Replacements in a minibinder against a 2Fe-2S ferredoxin-type protein

The target is a 2Fe-2S ferredoxin-type domain-containing protein from Alicyclobacillaceae.

Target sequence: MNKIRFEPHGKTVDVRTGVSLLAAARSAKVMLPSKCGGRGACTTCKVQVQSETPLPPLSRMEKHMLSDRMVADGFRLGCQCNVTGDAVVTIPEDPLRRTIRLQLEAARREKEENQ

Starting binder sequence: SFKDRVRELIKRAKNPELRRILEDILLISPENKFERAERIYSKLYEFVERNPHLSEEDLEVLWEATDILMEIVHQQ

Predicted complex (target, then binder):
Amino acid sequence: MNKIRFEPHGKTVDVRTGVSLLAAARSAKVMLPSKCGGRGACTTCKVQVQSETPLPPLSRMEKHMLSDRMVADGFRLGCQCNVTGDAVVTIPEDPLRRTIRLQLEAARREKEENQ
Amino acid sequence: SFKDRVRELIKRAKNPELRRILEDILLISPENKFERAERIYSKLYEFVERNPHLSEEDLEVLWEATDILMEIVHQQ
Repeated sequence: MNKIRFEPHGKTVDVRTGVSLLAAARSAKVMLPSKCGGRGACTTCKVQVQSETPLPPLSRMEKHMLSDRMVADGFRLGCQCNVTGDAVVTIPEDPLRRTIRLQLEAARREKEENQ
Repeated sequence: SFKDRVRELIKRAKNPELRRILEDILLISPENKFERAERIYSKLYEFVERNPHLSEEDLEVLWEATDILMEIVHQQ
């Protein structure tokens, strides 16, 4: 079993080697945002991984979707990257909820300026 | 239930396309909940991308709808 800690949620789960990070997130009751529903056709399941062990080689999809800089910074696609050891996985803010929040803030600011 | 919460959101929503997407949430059943919830989430994402000037009320409805979808996916 490998211990995976999800940030910023602070949740942990123990999973077998070979389980995808997306599946590990679901086991920890952490929603990993996915525009394509986990099919690997987009980059919304992007996570940043800090692992004690080397991560598996990039999948063909990851090579297409992630720049060399992003890979060097530890970014992987959660549906394509399997657990190899203990890791900390940082989930960025859900892109949809971030967009909603930014639009809300703009709408409220405009309302205050007109009053 | 989540369906009662969704019916309240549909009443609050001003945008007709948003209302139609929210109505899809009412069709979720235990048999299809993961696949349907993810598909509806994608529809909401595309809707928000196409509509950069939504009202505050519709944006609040969207926020609550994403909460409901996450709860559905995480229920056993």

Every structure and binding outcome here is computed, and none is measured.

In the starting binder, Tyr41 lies against target Met31, Asp94 and Leu96 and hydrogen-bonds to Asp94, while Ser42 hydrogen-bonds to the backbone of target Lys35. Is the interaction likely to be reinforced by p.Tyr41His/p.Ser42Asn?

Yes, it is predicted to be reinforced, and both replacements are carried forward. His41 keeps the tyrosine's contacts and adds target Pro33, while Asn42 only grazes target Ser34. The smaller ring may fit better while still bonding to the aspartate, but this round cannot separate the two replacements.

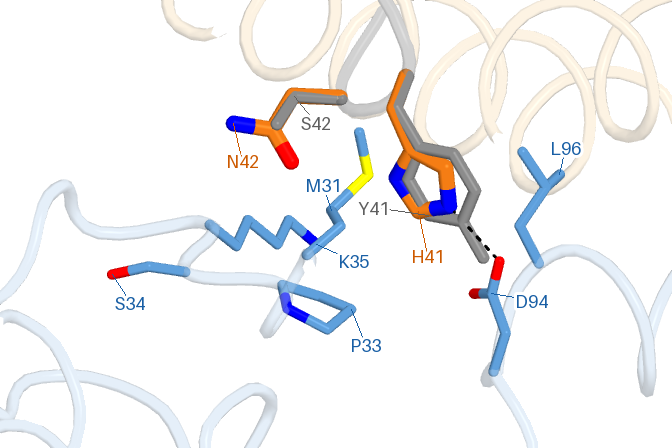
The p.Tyr41His/p.Ser42Asn sites, with the old binder overlaid on the new pose, old side chains gray, new ones orange, and target Met31, Pro33, Ser34, Lys35, Asp94 and Leu96 blue. Each close-up shows one of several predicted models, with close polar atoms joined by dashes; only those that persist from model to model count as bonds in the text.

Binder Trp63 rests against target Arg97 and Ile100. Does p.Trp63Arg make this a weaker binder?

No, it is predicted to make a stronger one, which becomes the best design so far. Arg63 only brushes target Ile100 and Leu104. Binder Glu46, Glu60 and Met70 gain contacts with target Lys35, Leu104 and Asp94 respectively, although binder Thr66 loses its hydrogen bond to target Arg97. Removing the bulky ring may let the surrounding interface settle more favorably.

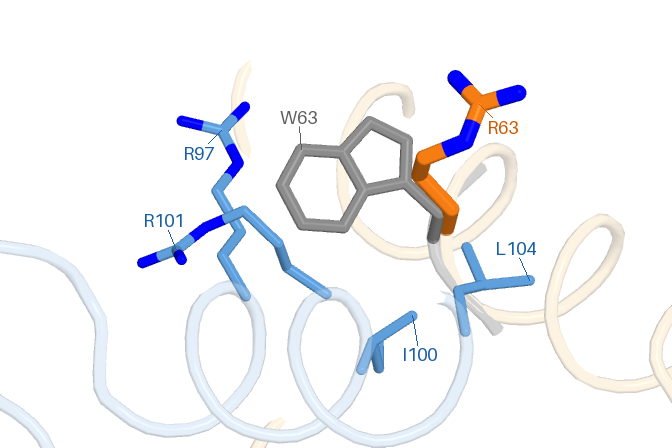
The p.Trp63Arg site beside target Arg97, Ile100, Arg101 and Leu104.

Binder Phe34 touches target Arg26, Lys29, Val30 and Met31, and binder Glu56 forms a salt bridge with target Arg108. In which direction does p.Phe34Tyr/p.Glu56Trp shift affinity?

Predicted affinity moves downward, so the pair is dropped. Tyr34 hydrogen-bonds to target Lys29 but lacks the broader packing, and Trp56 only skims target Leu104 and Ala107. Target Arg108 loses its salt bridges to both binder Glu56 and Glu60, which may account for part of the cost.

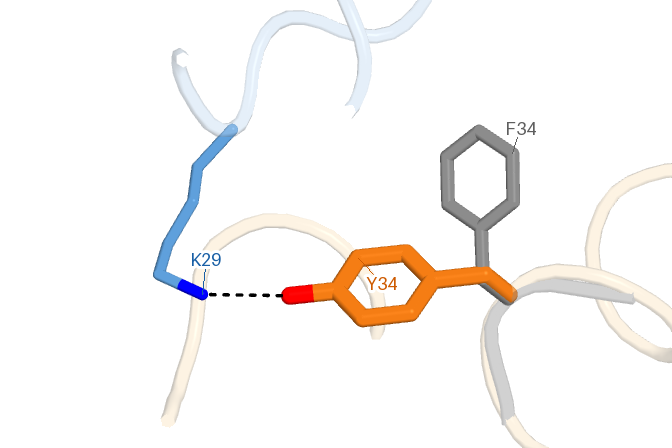
The p.Phe34Tyr site near target Lys29, with the old binder overlaid on the new pose.

Binder Thr66, in the fourth helix, sits against target Leu96 and Arg97. How does predicted affinity change with p.Thr66Trp?

Predicted affinity holds about steady, and threonine stays. Trp66 keeps both neighbors and adds packing and a hydrogen bond with target Asp94. However, binder Asp67 loses its salt bridge to target Arg97, and binder Met70 loses touch with Asp94, so gains and losses may cancel.

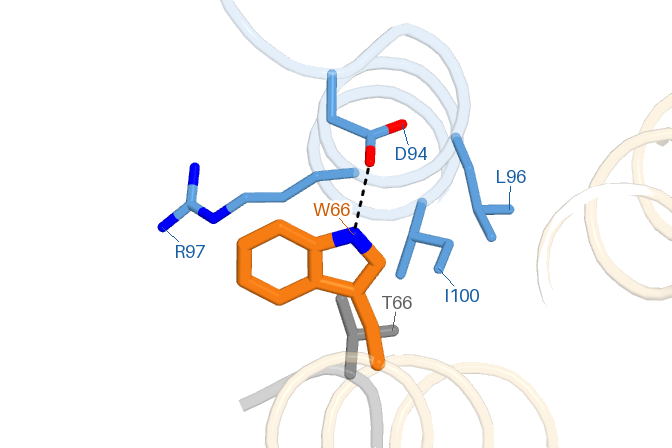
The p.Thr66Trp site among target Asp94, Leu96, Arg97 and Ile100.

On the binder's third helix, Leu44 contacts target Leu96 and Glu46 contacts target Lys35. Does the p.Leu44Ile/p.Glu46Trp variant still hold onto the target as well as before?

Yes, about as well in the prediction, though it is not adopted. Each new side chain keeps its predecessor's partner. Binder His74 gains a hydrogen bond to the backbone of target Met31, while binder Val48 and Leu62 lose contacts. The result looks like an even trade.

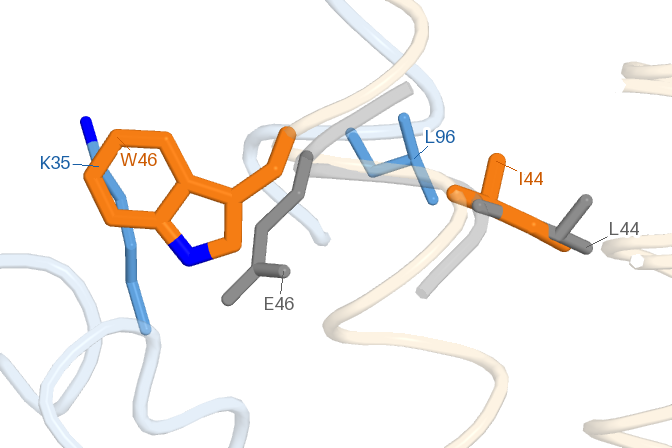
The p.Leu44Ile/p.Glu46Trp sites with target Lys35 and Leu96.

Binder Val48 touches target Leu96 and Thr99, and its backbone hydrogen-bonds to target Gln103. Binder Glu60 touches target Leu104 and pairs with target Arg108. Is p.Val48Leu/p.Glu60Asp a stronger binder than the best design so far?

No, it is predicted to be roughly equivalent and is set aside. Leu48 also reaches target Ile100 but loses the hydrogen bond, while Asp60 keeps the salt bridge without reaching Leu104. Both replacements preserve the side chain's chemical character, which probably explains the tolerance.

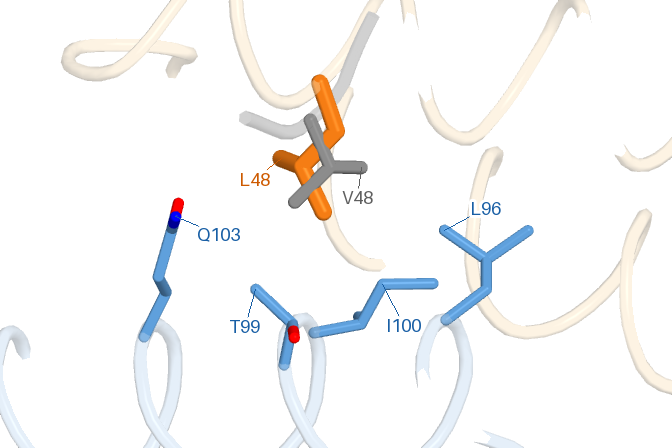
The p.Val48Leu site facing target Leu96, Thr99, Ile100 and Gln103.

Binder Glu38 makes a salt bridge with target Arg26, and binder Leu62 lies against target Ile100. Is p.Glu38Gln/p.Leu62Arg likely to reinforce the interaction?

No, it is predicted to undermine it severely and is discarded. The variant has no reliable modelled placement, so its contacts cannot be described. Neutralizing a salt bridge partner and putting a charge against a hydrophobic residue could each do harm, and their effects are not separated here.

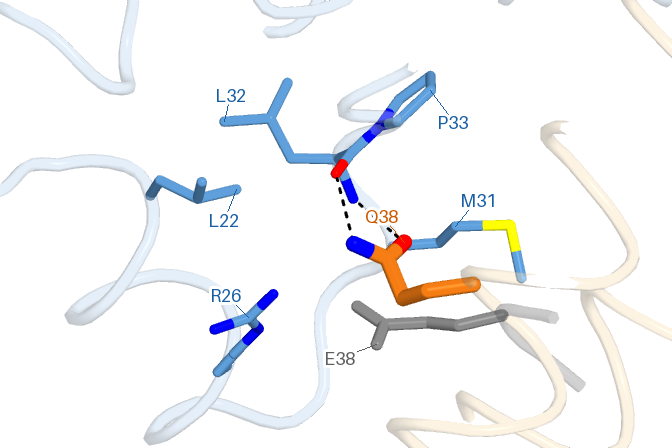
The p.Glu38Gln site with target Leu22, Arg26, Met31, Leu32 and Pro33.

Binder Tyr45 spreads across target Lys35, Thr44, Pro95 and Leu96. Does p.Tyr45Gln weaken binding?

Yes, binding is predicted to be weaker, so tyrosine stays. Gln45 contacts only target Leu96, hydrogen-bonding to its backbone, and binder Glu46 loses touch with target Lys35. For glutamine, the new bond apparently does not make up for the lost packing.

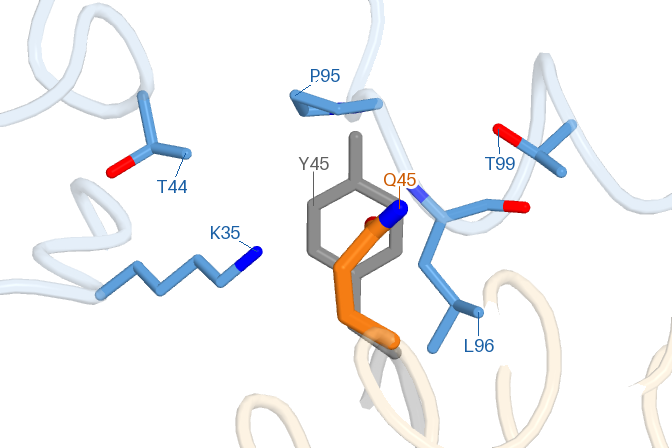
The p.Tyr45Gln site beside target Lys35, Thr44, Pro95, Leu96 and Thr99.

Binder Ala37 just reaches target Met31, while binder Glu60 meets target Leu104 and pairs with target Arg108. Which way does p.Ala37Leu/p.Glu60Arg move affinity?

Affinity is predicted to drop sharply, and neither replacement is kept. Neither new residue maintains a target contact, and binder Phe34 and Tyr45 lose some packing. Turning a salt bridge into a meeting of positive charges is a plausible cause, although the larger leucine may contribute.

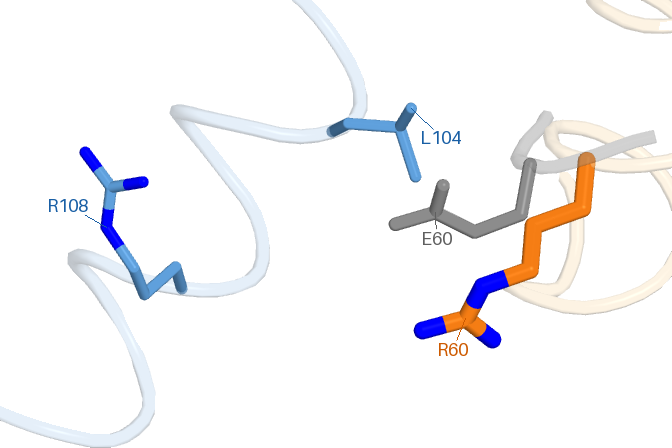
The p.Glu60Arg site near target Leu104 and Arg108.

Binder His41 nestles among target Met31, Pro33, Asp94 and Leu96, hydrogen-bonding to Asp94. What happens to predicted affinity with p.His41Asn?

Predicted affinity falls steeply, and histidine stays. Asn41 keeps only the Met31 contact. Binder Met70 also loses its packing, though binder Thr66 regains a hydrogen bond to target Arg97. Asparagine can form hydrogen bonds too, but it probably lacks the reach and ring surface to span this site.

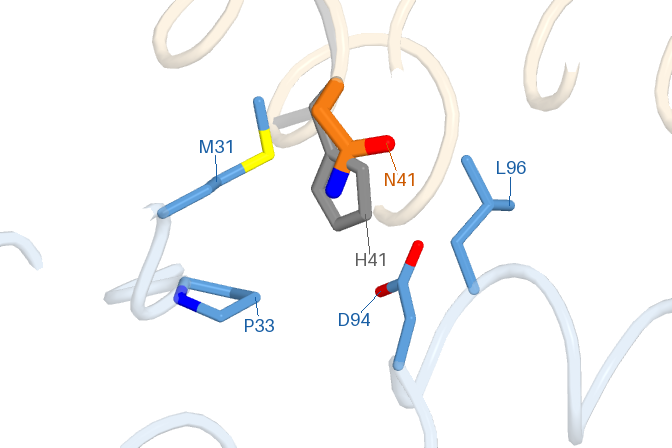
The p.His41Asn site among target Met31, Pro33, Asp94 and Leu96.

Binder Tyr45 covers target Lys35, Thr44, Pro95 and Leu96, whereas binder Arg63 only grazes target Ile100 and Leu104. Does p.Tyr45Ser/p.Arg63Gln hold on as well as the best design so far?

Yes, it is predicted to hold about as well, but it is not carried forward. Ser45 has faint contact with target Leu96, as does Gln63 with target Ile100, Arg101 and Leu104. Binder Glu46 and Val48 lose contacts too. These losses do not explain the level outcome, which suggests that a ring at binder position 45 is not always needed.

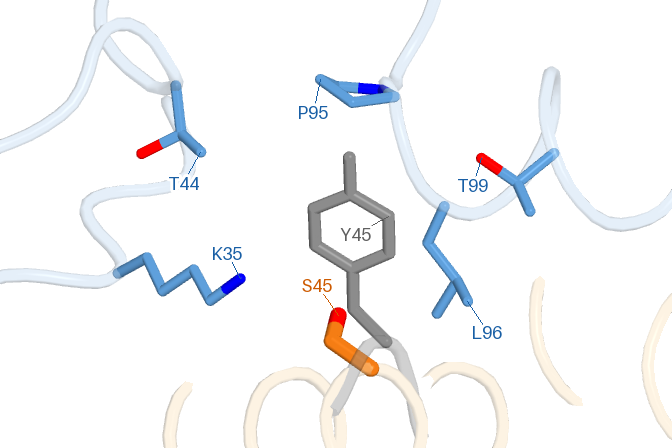
The p.Tyr45Ser site with target Lys35, Thr44, Pro95, Leu96 and Thr99.

Binder Phe34 lies along target Arg26 and Lys29 through Met31, and binder Tyr45 meets the patch around target Pro95. Is p.Phe34Glu/p.Tyr45Lys a stronger binder than the best design so far?

No, it is predicted to be weaker and is dropped. Glu34 finds no lasting partner, and Lys45 scarcely reaches target Leu96. The binder shifts, bringing its His74 against target Met31 and Pro33, and its Glu38 loses the salt bridge to target Arg26. Exchanging both rings for charged side chains may remove packing that steadies the pose.

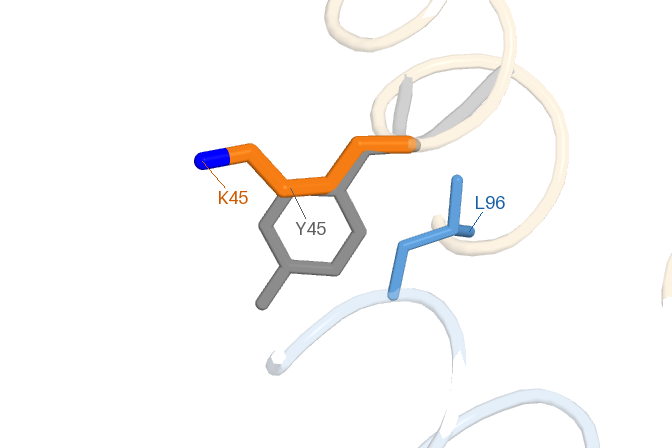
The p.Tyr45Lys site near target Leu96, with the old binder overlaid on the new pose.

Binder His41 hydrogen-bonds to target Asp94 amid Met31, Pro33 and Leu96, and binder Glu46 leans on target Lys35. Is the interaction likely to be reinforced by p.His41Tyr/p.Glu46Asp?

No, it is predicted to be undermined, so the pair is not kept. Tyr41 retains those partners and adds a hydrogen bond to the Leu96 backbone, while the shorter Asp46 hardly reaches Lys35. The contacts offer no clear explanation. Both this round and the first fit a preference for histidine over tyrosine, but neither isolates it.

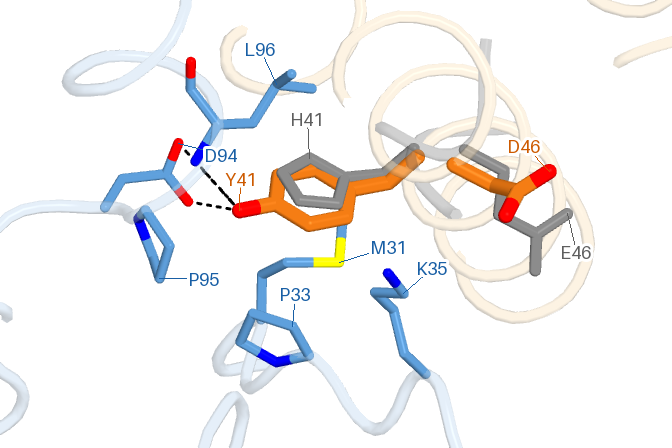
The p.His41Tyr/p.Glu46Asp sites with target Met31, Pro33, Lys35, Asp94, Pro95 and Leu96.

Binder Leu62, in the fourth helix, makes hydrophobic contact with target Ile100. Does p.Leu62Tyr make this a weaker binder?

Yes, it is predicted to be far weaker, and leucine stays. No trustworthy bound arrangement emerges, as with the variant carrying arginine here. This time the replacement stands alone, suggesting that the position has little room for a larger, more polar side chain.

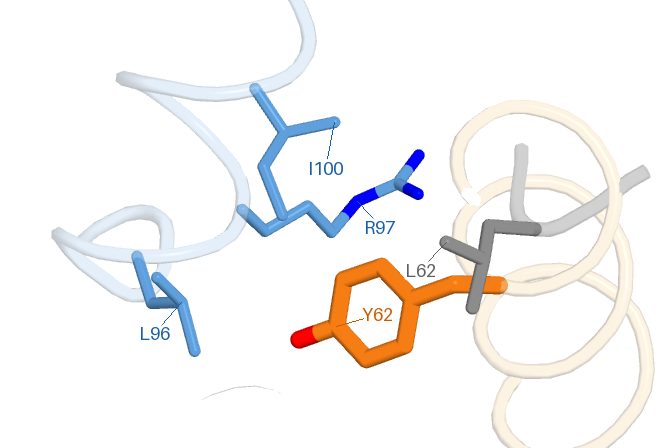
The p.Leu62Tyr site beside target Leu96, Arg97 and Ile100.

Binder Leu59 rests on target Gln103 and Leu104. In which direction does p.Leu59Gly shift affinity?

Predicted affinity moves in neither direction to any clear degree, and leucine is retained. Gly59 makes only glancing contact with target Ile100 and Leu104, and binder Glu46 loses touch with target Lys35. Since glycine removes the side chain and usually destabilizes helices, this leucine's packing seems to contribute little.

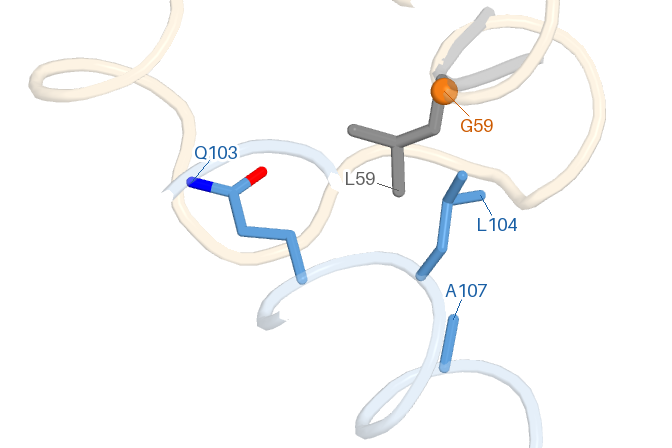
The p.Leu59Gly site facing target Gln103, Leu104 and Ala107.

Binder Met70 touches target Met31, Asp94 and Arg97, and binder His74 touches target His9. How does predicted affinity respond to p.Met70Tyr/p.His74Glu?

Predicted affinity rises, and both replacements are kept. Tyr70 preserves methionine's contacts and adds a hydrogen bond to target Asp94. Glu74 lies against target Met31, hydrogen-bonds to that residue's backbone, and uses its own backbone to bond to target Lys11. Together these additions may outweigh some lost packing at binder Phe34 and Tyr45 and the approach of binder Arg63 to the like-charged target Arg108.

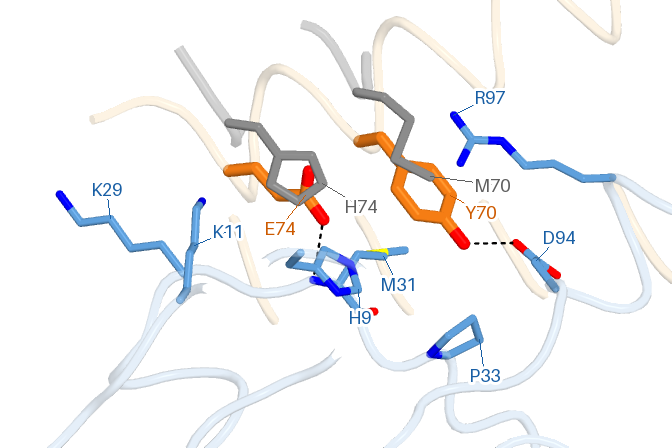
The p.Met70Tyr/p.His74Glu sites with target His9, Lys11, Lys29, Met31, Pro33, Asp94 and Arg97.

The best design overall carries p.Tyr41His/p.Ser42Asn/p.Trp63Arg/p.Met70Tyr/p.His74Glu. It is predicted to bind far better than the starting binder, and its interface is modelled with confidence.

Final binder sequence: SFKDRVRELIKRAKNPELRRILEDILLISPENKFERAERIHNKLYEFVERNPHLSEEDLEVLREATDILYEIVEQQ

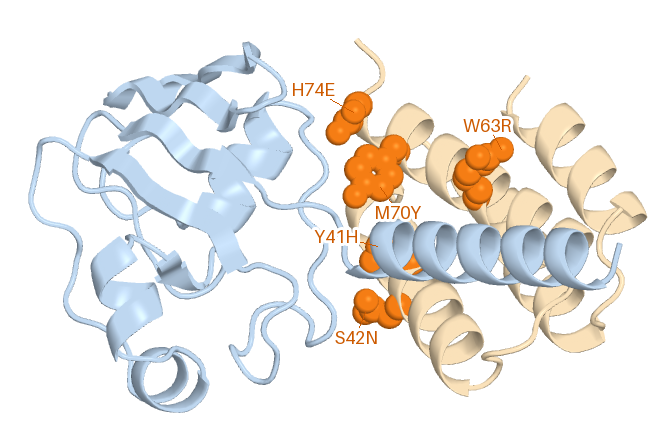
The whole final complex, with the target pale blue, the binder pale orange and side chains that differ from the start as orange spheres.

What does this target want from a binder?

The predictions favor a pair of helices covering target Met31, Leu96 and Ile100, with hydrogen bonds to target Asp94. The clearest preferences are histidine at binder position 41, which combines ring packing with such a bond, and leucine at 62, against Ile100. Binder Tyr70 and Glu74 are favored as a pair. Asn42, which arrived with His41, hydrogen-bonds to the backbone of target Ser34 and Lys35 in the final model. At binder position 63, arginine is favored over tryptophan despite making little contact.

Around this core, the favored design meets positive charges with acidic side chains: binder Glu38 pairs with target Arg26, Glu49 with target Lys35, Asp67 with target Arg97, and Glu56 and Glu60 with target Arg108. Every variant that removes the negative charge at binder position 38, 56 or 60 fares worse, though each carries a second replacement.

The predictions argue against asparagine at binder position 41, tyrosine at 62 and glutamine at 45, and less directly against arginine at 62 or replacing Phe34. Binder positions 44, 48, 59 and 66 tolerate the replacements tried, but gain nothing clear from them.